# Side-chain swaps in a minibinder against a bacterial oxidoreductase

The target is a bacterial oxidoreductase of the short chain dehydrogenase/reductase family.

Target sequence: MTGMFDLTGRVALVTGGNGGIGLGMARGLAACGARIAVVGRNAGKNAAAVAALGGDAFAIAADLTPAEAPAAALAQVLERTGGQLDILVNNAGTNIRRLPQDVTDAEWATVMDTNLTSVMRLTRAAYPALKASGRGRVICIGSMMSIFGLPLSPAYGASKGAIVQYVRNLAVAWGPDGITANAILPGWIDTDLTAGAKRDMPALNDNVLARTPQKRWGLPTDFAGIAAFLASDAATFITGTAIPVDGGMSVHG

Starting binder sequence: SEYEEAEKIFREFEKAYKAAPKKDKKKVLKDFKKAANGFGDNPDVLFYAFDAIENALEKDPDYQ

Predicted starting complex, target first:
Amino acid sequence: MTGMFDLTGRVALVTGGNGGIGLGMARGLAACGARIAVVGRNAGKNAAAVAALGGDAFAIAADLTPAEAPAAALAQVLERTGGQLDILVNNAGTNIRRLPQDVTDAEWATVMDTNLTSVMRLTRAAYPALKASGRGRVICIGSMMSIFGLPLSPAYGASKGAIVQYVRNLAVAWGPDGITANAILPGWIDTDLTAGAKRDMPALNDNVLARTPQKRWGLPTDFAGIAAFLASDAATFITGTAIPVDGGMSVHG
Amino acid sequence: SEYEEAEKIFREFEKAYKAAPKKDKKKVLKDFKKAANGFGDNPDVLFYAFDAIENALEKDPDYQ
């Protein structure tokens, strides 16, 4: 079984991999032997993540929203890896909280560009390397709002619903190339970034515990195993799916 | 509606946090949490308040 999860000799690119769920997934991939390329905007957070990942991990500082930035960031990764990329994790995202009648075109575009268009551009640019791998893997981070509607998420919900459909399209088109494409849908996740908010809003904590059958917040470490699994030979026949990692929240009526 | 009132508070927080100097950001967060808690037990407002904080902190170059 260890051979099925072994990622030794593979290269993974993780967007938003310098913190939170992204770093949790990057750590899981690294623990199985993958070389990690982190892409994130904050150079200080990137350096800290690279130090924590160890080995020959490296980072590219980039904002992926300009139209040419995804391909340029990928080119820098490929230069460092000799053209190799086996695993692409699309984790970076943003939200702008507006009622449907109040969202502006600019706010809509910001969310759609970050969460969907930039992901498409990066994934499209990565296809030649993923195909050449013979075992390419695409993992996209969706949301509970990929499957639920909430009142202040018109652009965010649309973008994360579209990510799930995009993953299905990749699975069908790229299946003949041995590439799998899957989405992970996080529940309520406690990170170092948000620990203060969790503490200072006790009614939120009570609601999360009430809605989550496992009676706890998720942690970034809850994503390490699923990232490694989906990237590995153990998951070769799993493609085109959206997998909740939510402690059972999404199946609680 | 309560969602319209919440949206105002989210807009104000987003603007204030972005504009605040480093020394004032802790107070901006404190004031926002207090305003959000003022909506009682509304799960949607509390969810979005948490999301707004996470988004702001993630974008902040000065926050660890």

All structures and binding outcomes described here are computed predictions, and none has been measured.

1. The I53L and E58D variant is predicted to bind about as tightly as the starting design, which remains the running best. In the binder's third helix, I53 rests against target A197, whereas L53 only grazes target T194, A197 and M201. D58 preserves the packing on target L193 and the hydrogen bond to target K45. That bond uses the binder's backbone, which may explain why it survives a shorter side chain.

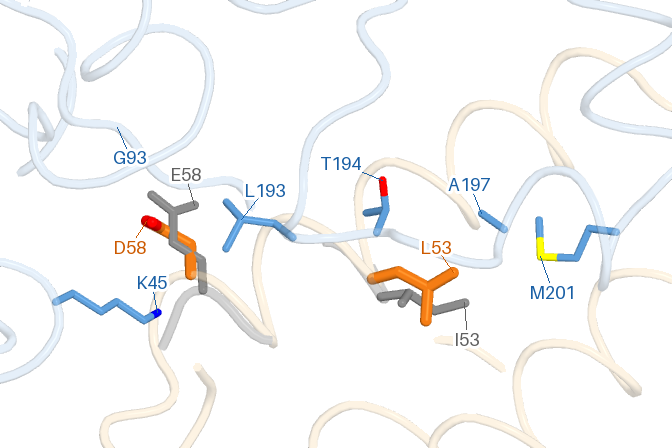
I53L and E58D near target K45, L193, T194, A197 and M201, with old side chains in gray, new ones in orange and target residues in blue. Here and below, any dashes link polar atoms that lie close in one sampled model; the discussion ignores those that don't recur across predictions.

2. The sequence containing E14N is predicted to bind more loosely and is set aside. E14, in the binder's first helix, forms salt bridges with target R97 and R98. Asparagine is shorter and uncharged, so lost reach and attraction are plausible causes, but the variant cannot be placed reliably on the target and its contacts are unknown.

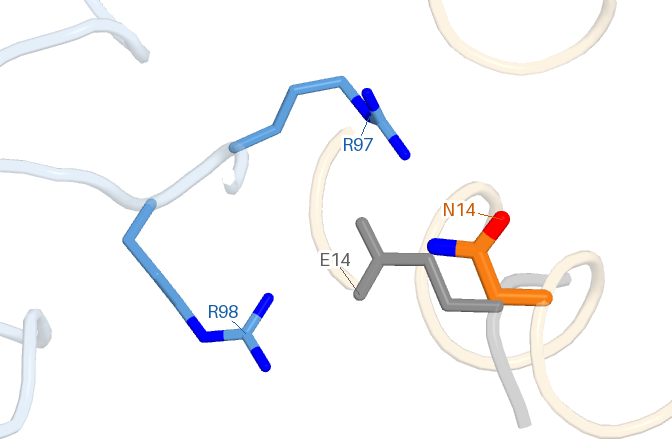
E14N beside target R97 and R98.

3. With F50L, computed affinity is maintained, and the running best stays as it is. In the third helix, leucine reaches target W188, T194, L204 and W217 as phenylalanine does, giving up target A197. This largely hydrophobic patch appears not to require an aromatic ring.

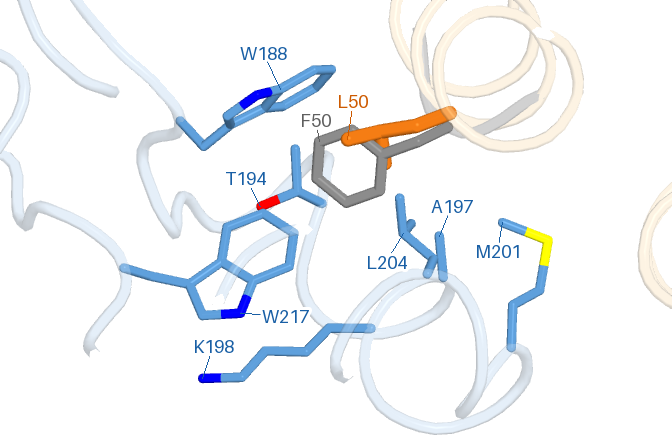
F50L among target W188, T194, A197, L204 and W217.

4. The Y48H variant is a stronger binder in the prediction and becomes the running best. Histidine keeps this third-helix position packed against target R97 and the loop from L150 to S153. It retains the hydrogen bond to the backbone of target L152 but loses those to S153. Binder F47 meanwhile shifts from target M145 and L150 to L204 and N207. The smaller ring may let the helix settle more favorably despite the lost hydrogen bonding.

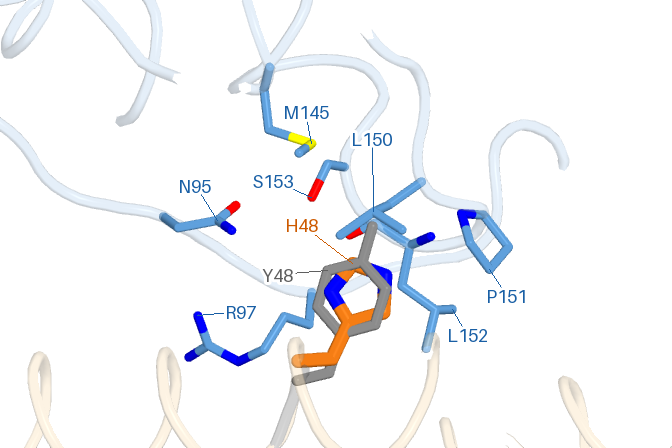
Y48H beside target R97, L150, P151, L152 and S153.

5. The F10Q and D51E variant is expected to bind less tightly than the running best and is dropped. In the first helix, F10 lies against target R97 and L152, which glutamine scarcely reaches. In the third, E51 still hydrogen-bonds to target N95 and now touches W188, but lacks the salt bridge that D51 makes with target R97. Either swap could be responsible, since both loosen contact with that arginine.

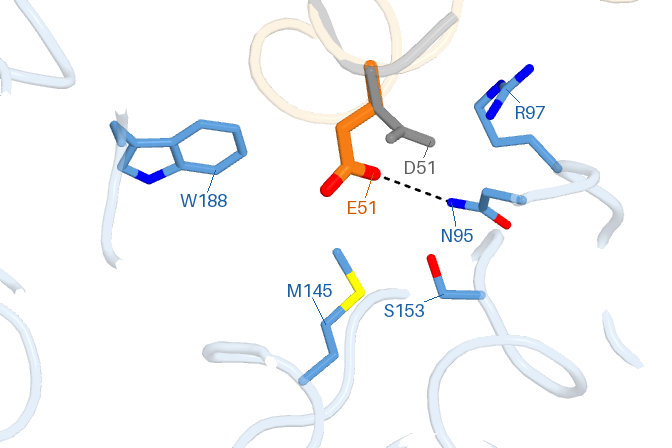
D51E near target N95, R97 and W188.

6. The sequence containing E14R, F50M, A52Y and N55L is predicted to bind far more loosely and is discarded. No dependable bound structure emerges, leaving only the old contacts as clues. E14R puts a positive charge where glutamate pairs with target R97 and R98, and A52Y adds bulk beside R97. N55L removes a side chain that hydrogen-bonds to target R97 and the N95 backbone, while F50M alters the residue facing target W188. The loss cannot be assigned to any one swap.

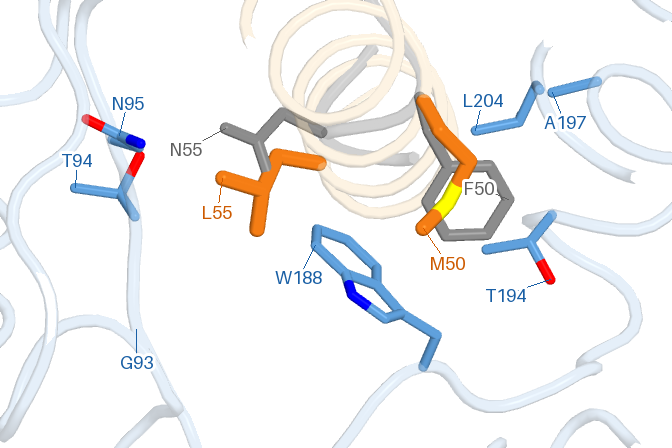
F50M and N55L with target T94, N95, W188, T194 and L204.

7. With E14R and D51N, modelled affinity worsens, and neither swap is kept. R14 only brushes target I96 in place of the salt bridges to R97 and R98. N51 rests on target W188, without aspartate's hydrogen bond to target N95 or its salt bridge to R97. Removing negative charge around the arginines probably costs more than a new bridge from binder E7 to target R98 repays.

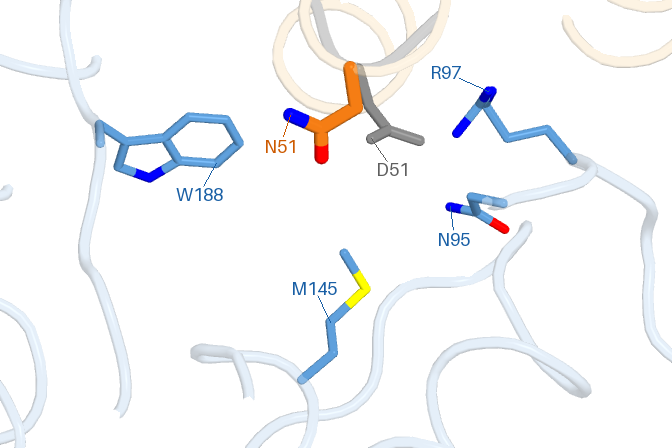
D51N near target N95, R97, M145 and W188.

8. The I53V and K59E variant is little different from the running best in predicted binding and is not adopted. Both third-helix positions keep their partners: valine touches target A197, and glutamate replaces lysine in hydrogen-bonding to target T94. A threonine hydroxyl can donate or accept a hydrogen bond, which may be why the charge reversal is tolerated.

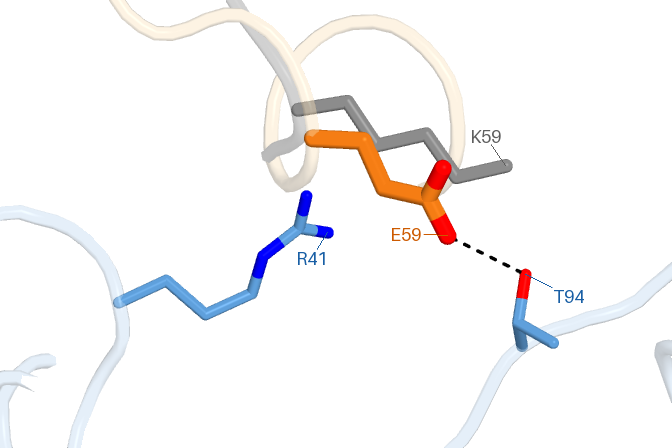
K59E beside target R41 and T94.

9. The R11E and V45I variant is computed to bind about as tightly as the running best, which stands. In the first helix, E11 turns a close approach of like charges into a salt bridge with target R98. However, binder E14 loses its own bridge to that arginine, so one pairing may simply replace another. Binder position 45 makes no lasting target contact with either side chain.

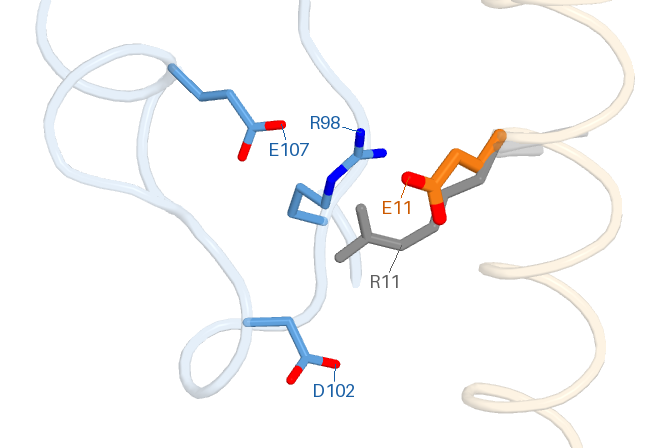
R11E near target R98, D102 and E107.

10. The sequence containing E4Q, E14L, L57S and D60E is predicted to bind far more loosely and is rejected. Its position on the target is too uncertain to give new contacts. Beforehand, binder E4 only skims target L99 and binder D60 has no stable partner. Suspicion therefore falls more on removing the E14 salt bridges to target R97 and R98, or the L57 packing on target L193, though neither is isolated here.

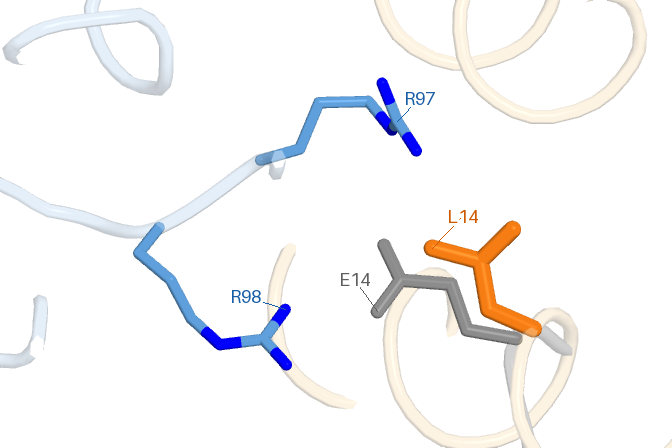
E14L beside target R97 and R98, with the variant superimposed on the earlier design's pose.

11. With K33I, F47Y, F50W and E54Q, predicted affinity holds roughly steady, and the running best is unchanged. In the second helix, I33 touches target A197 and D200 but gives up lysine's salt bridge to D200. Y47 exchanges target V208 for L150, W50 adds target K198 to the existing contacts, and Q54 stays against target T194. The surface around target W188 seems to accept larger rings, with no net benefit in this combination.

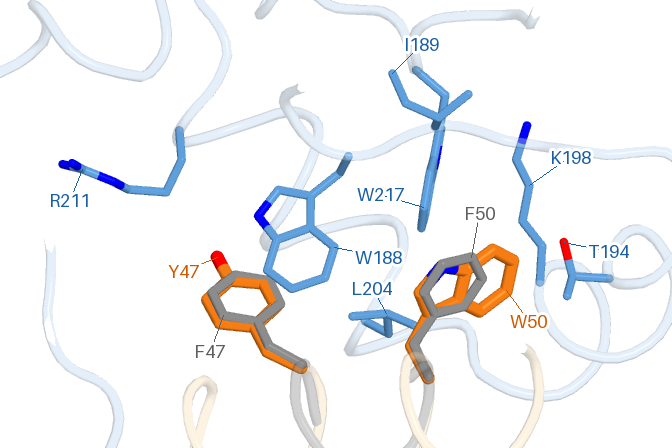
F50W and F47Y among target W188, T194, K198, L204 and W217.

12. The A6L and E7N variant is modelled as a far weaker binder and is not retained. In the first helix, E7 lies against target R98, L99, D102 and L152 and hydrogen-bonds to the L99 backbone. N7 makes only glancing contacts and lacks that bond, while L6 loses alanine's faint touch on target L152. Asparagine may be too short for this site, although the added bulk at binder position 6 could also contribute.

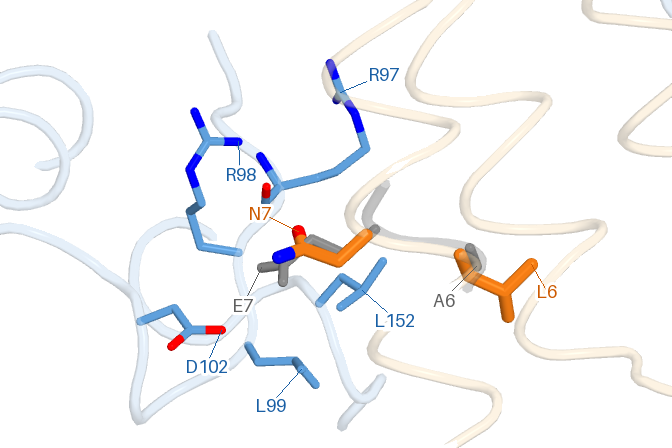
E7N and A6L near target R97, R98, L99, D102 and L152.

13. The N55Q and K59D variant is predicted to bind more tightly, and both swaps join Y48H in the running best. Late in the third helix, Q55 keeps the hydrogen bond to the target N95 backbone and trades one with target R97 for packing and hydrogen bonding at T94. D59 leaves target T94 to form a salt bridge with target R41. The swaps may cooperate, with the longer amide taking over the threonine as the acid finds a positive partner.

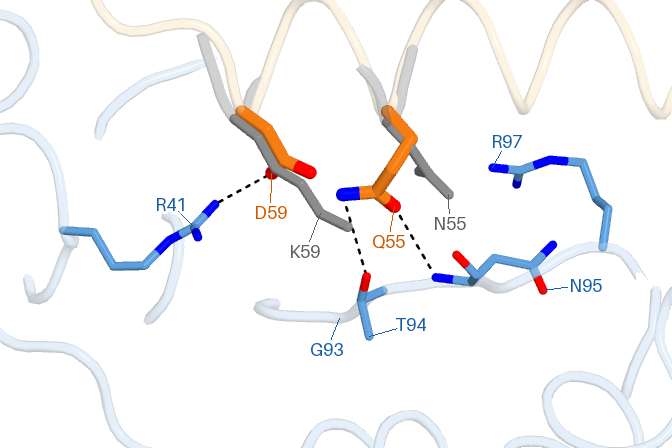
N55Q and K59D with target R41, T94, N95 and R97.

14. The sequence containing F47Y binds with essentially unchanged tightness in the prediction, so F47 stays. Either ring at this third-helix position contacts target W188, L204 and N207, with tyrosine touching target L150 in place of V208. The added hydroxyl finds no hydrogen bond to the target, which may explain the lack of gain.

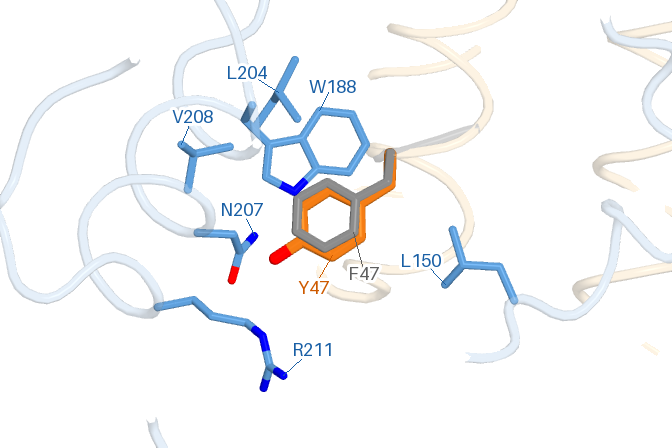
F47Y among target L150, W188, L204, N207 and V208.

15. With F10P, K33Q, G40A and L46A, computed affinity falls sharply, and the variant is abandoned. P10 touches target R97 instead of L152, Q33 loses the salt bridge to target D200, and A46 keeps target L204 but not A203. In the loop before the third helix, A40 gains packing on target A203 and a hydrogen bond from its backbone to target N207. Proline may distort the first helix, consistent with binder E7 losing its bond to target L99, but the effects cannot be separated.

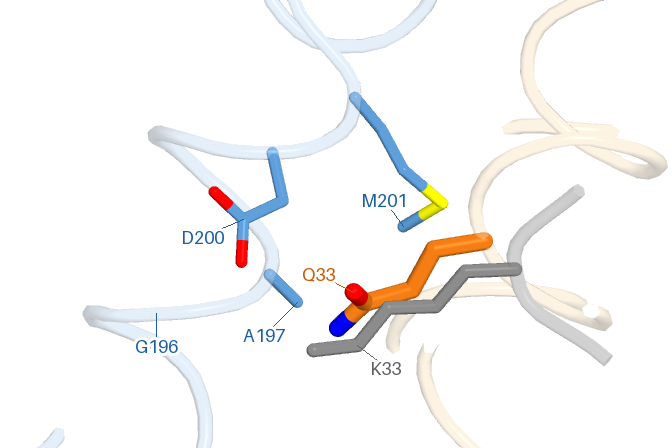
K33Q near target G196, A197, D200 and M201.

16. The E14M and G40E variant is comparable to the running best in expected binding and is not carried forward. M14 gives up the salt bridges to target R97 and R98 and merely grazes R97, while E40 remains marginal at target A203. Those bridges are thus dispensable in this setting. New packing of binder F10 on target R97, binder E4 on target L99 and binder F47 on target R211 may compensate.

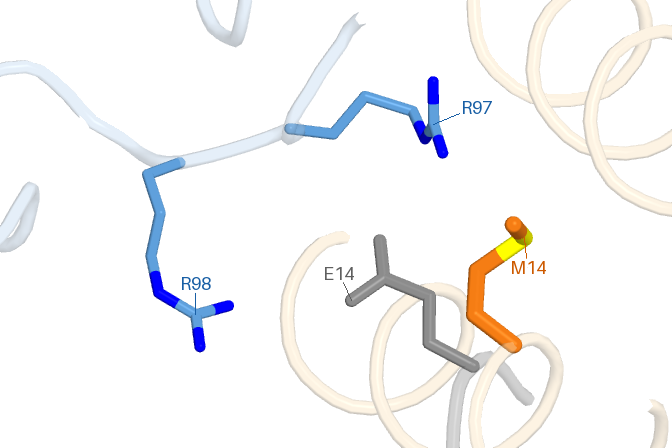
E14M beside target R97 and R98.

17. The N37D and F50L variant is predicted to bind more tightly and becomes the running best. In the second helix, D37 stays against target M201 while its hydrogen bond moves from the backbone of target D200 to that of A203. L50 retains target T194, L204 and W217. Since F50L alone is neutral in an earlier background, N37D is the likelier source of the gain, perhaps because a carboxylate suits the exposed backbone amides at the start of a target helix.

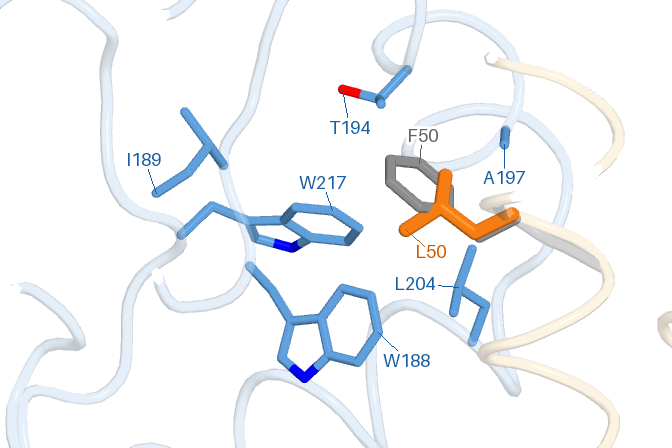
F50L with target W188, I189, T194, L204 and W217.

18. The sequence containing E7Q, R11I, K33M and L57V is modelled to bind more tightly, and all of its swaps are kept. Q7 preserves the bond to the target L99 backbone and hydrogen-bonds to target D102, where glutamate faces a like charge. I11 rests on target R98 without arginine's repulsion. M33 sacrifices the salt bridge to target D200, but removes a positive charge near target R199 and lies against target A195, A197 and M201. V57 still touches target L193. Relief of charge repulsion is a plausible common theme, though no swap can be credited individually.

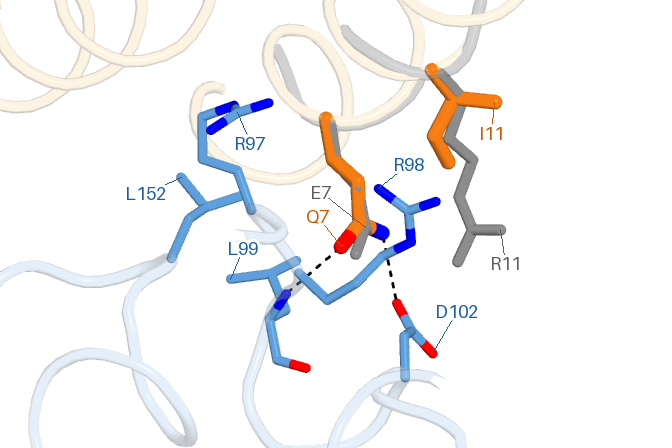
E7Q and R11I near target R97, R98, L99, D102 and L152.

The best design overall is this last variant, which carries E7Q, R11I, K33M, N37D, Y48H, F50L, N55Q, L57V and K59D. It is predicted to bind far more tightly than the starting design, and its interface is modelled with confidence.

Final binder sequence: SEYEEAQKIFIEFEKAYKAAPKKDKKKVLKDFMKAADGFGDNPDVLFHALDAIEQAVEDDPDYQ

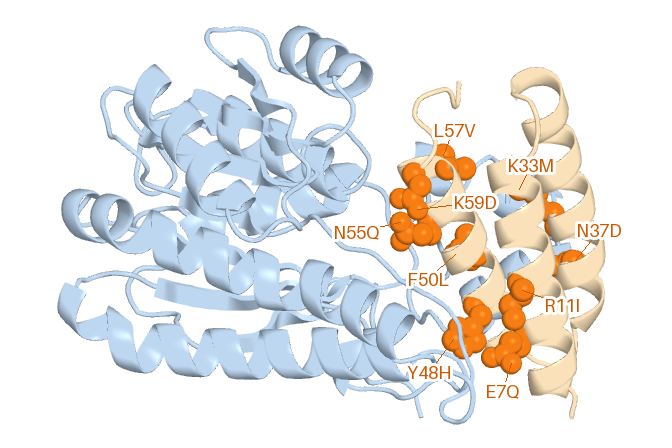
The whole final complex, with the target in pale blue, the binder in pale orange and side chains that differ from the start as orange spheres.

The predictions favor a binder whose third helix carries much of the interface. Binder positions 47 and 50 cover target W188 and L204 with hydrophobic side chains: phenylalanine or tyrosine serves at 47, and leucine suffices at 50. Histidine is preferred to tyrosine at 48, against the target loop around L152, and is the only improvement traced to a single swap. Further along, the favored binder residues are polar: D51 for target N95 and R97, Q55 for target T94 and N95, and D59 for target R41.

On the first helix, the predictions favor a long, neutral hydrogen-bonding residue at 7, facing target L99 and D102, with hydrophobic residues at 10 and 11. Glutamate at 14 suits target R97 and R98, although methionine is tolerated in one combination. On the second helix, binder M33 and D37 suit the target stretch from A195 to L204, through packing and hydrogen bonds to its backbone respectively.

The clearest thing to avoid is asparagine at binder position 14. Combined swaps also argue against arginine or leucine there, a shorter side chain at 7, glutamine or proline at 10, and replacing D51. Larger rings and new salt bridges do not reliably raise predicted affinity, which appears to depend more on side chains that reach their partners without bringing like charges together.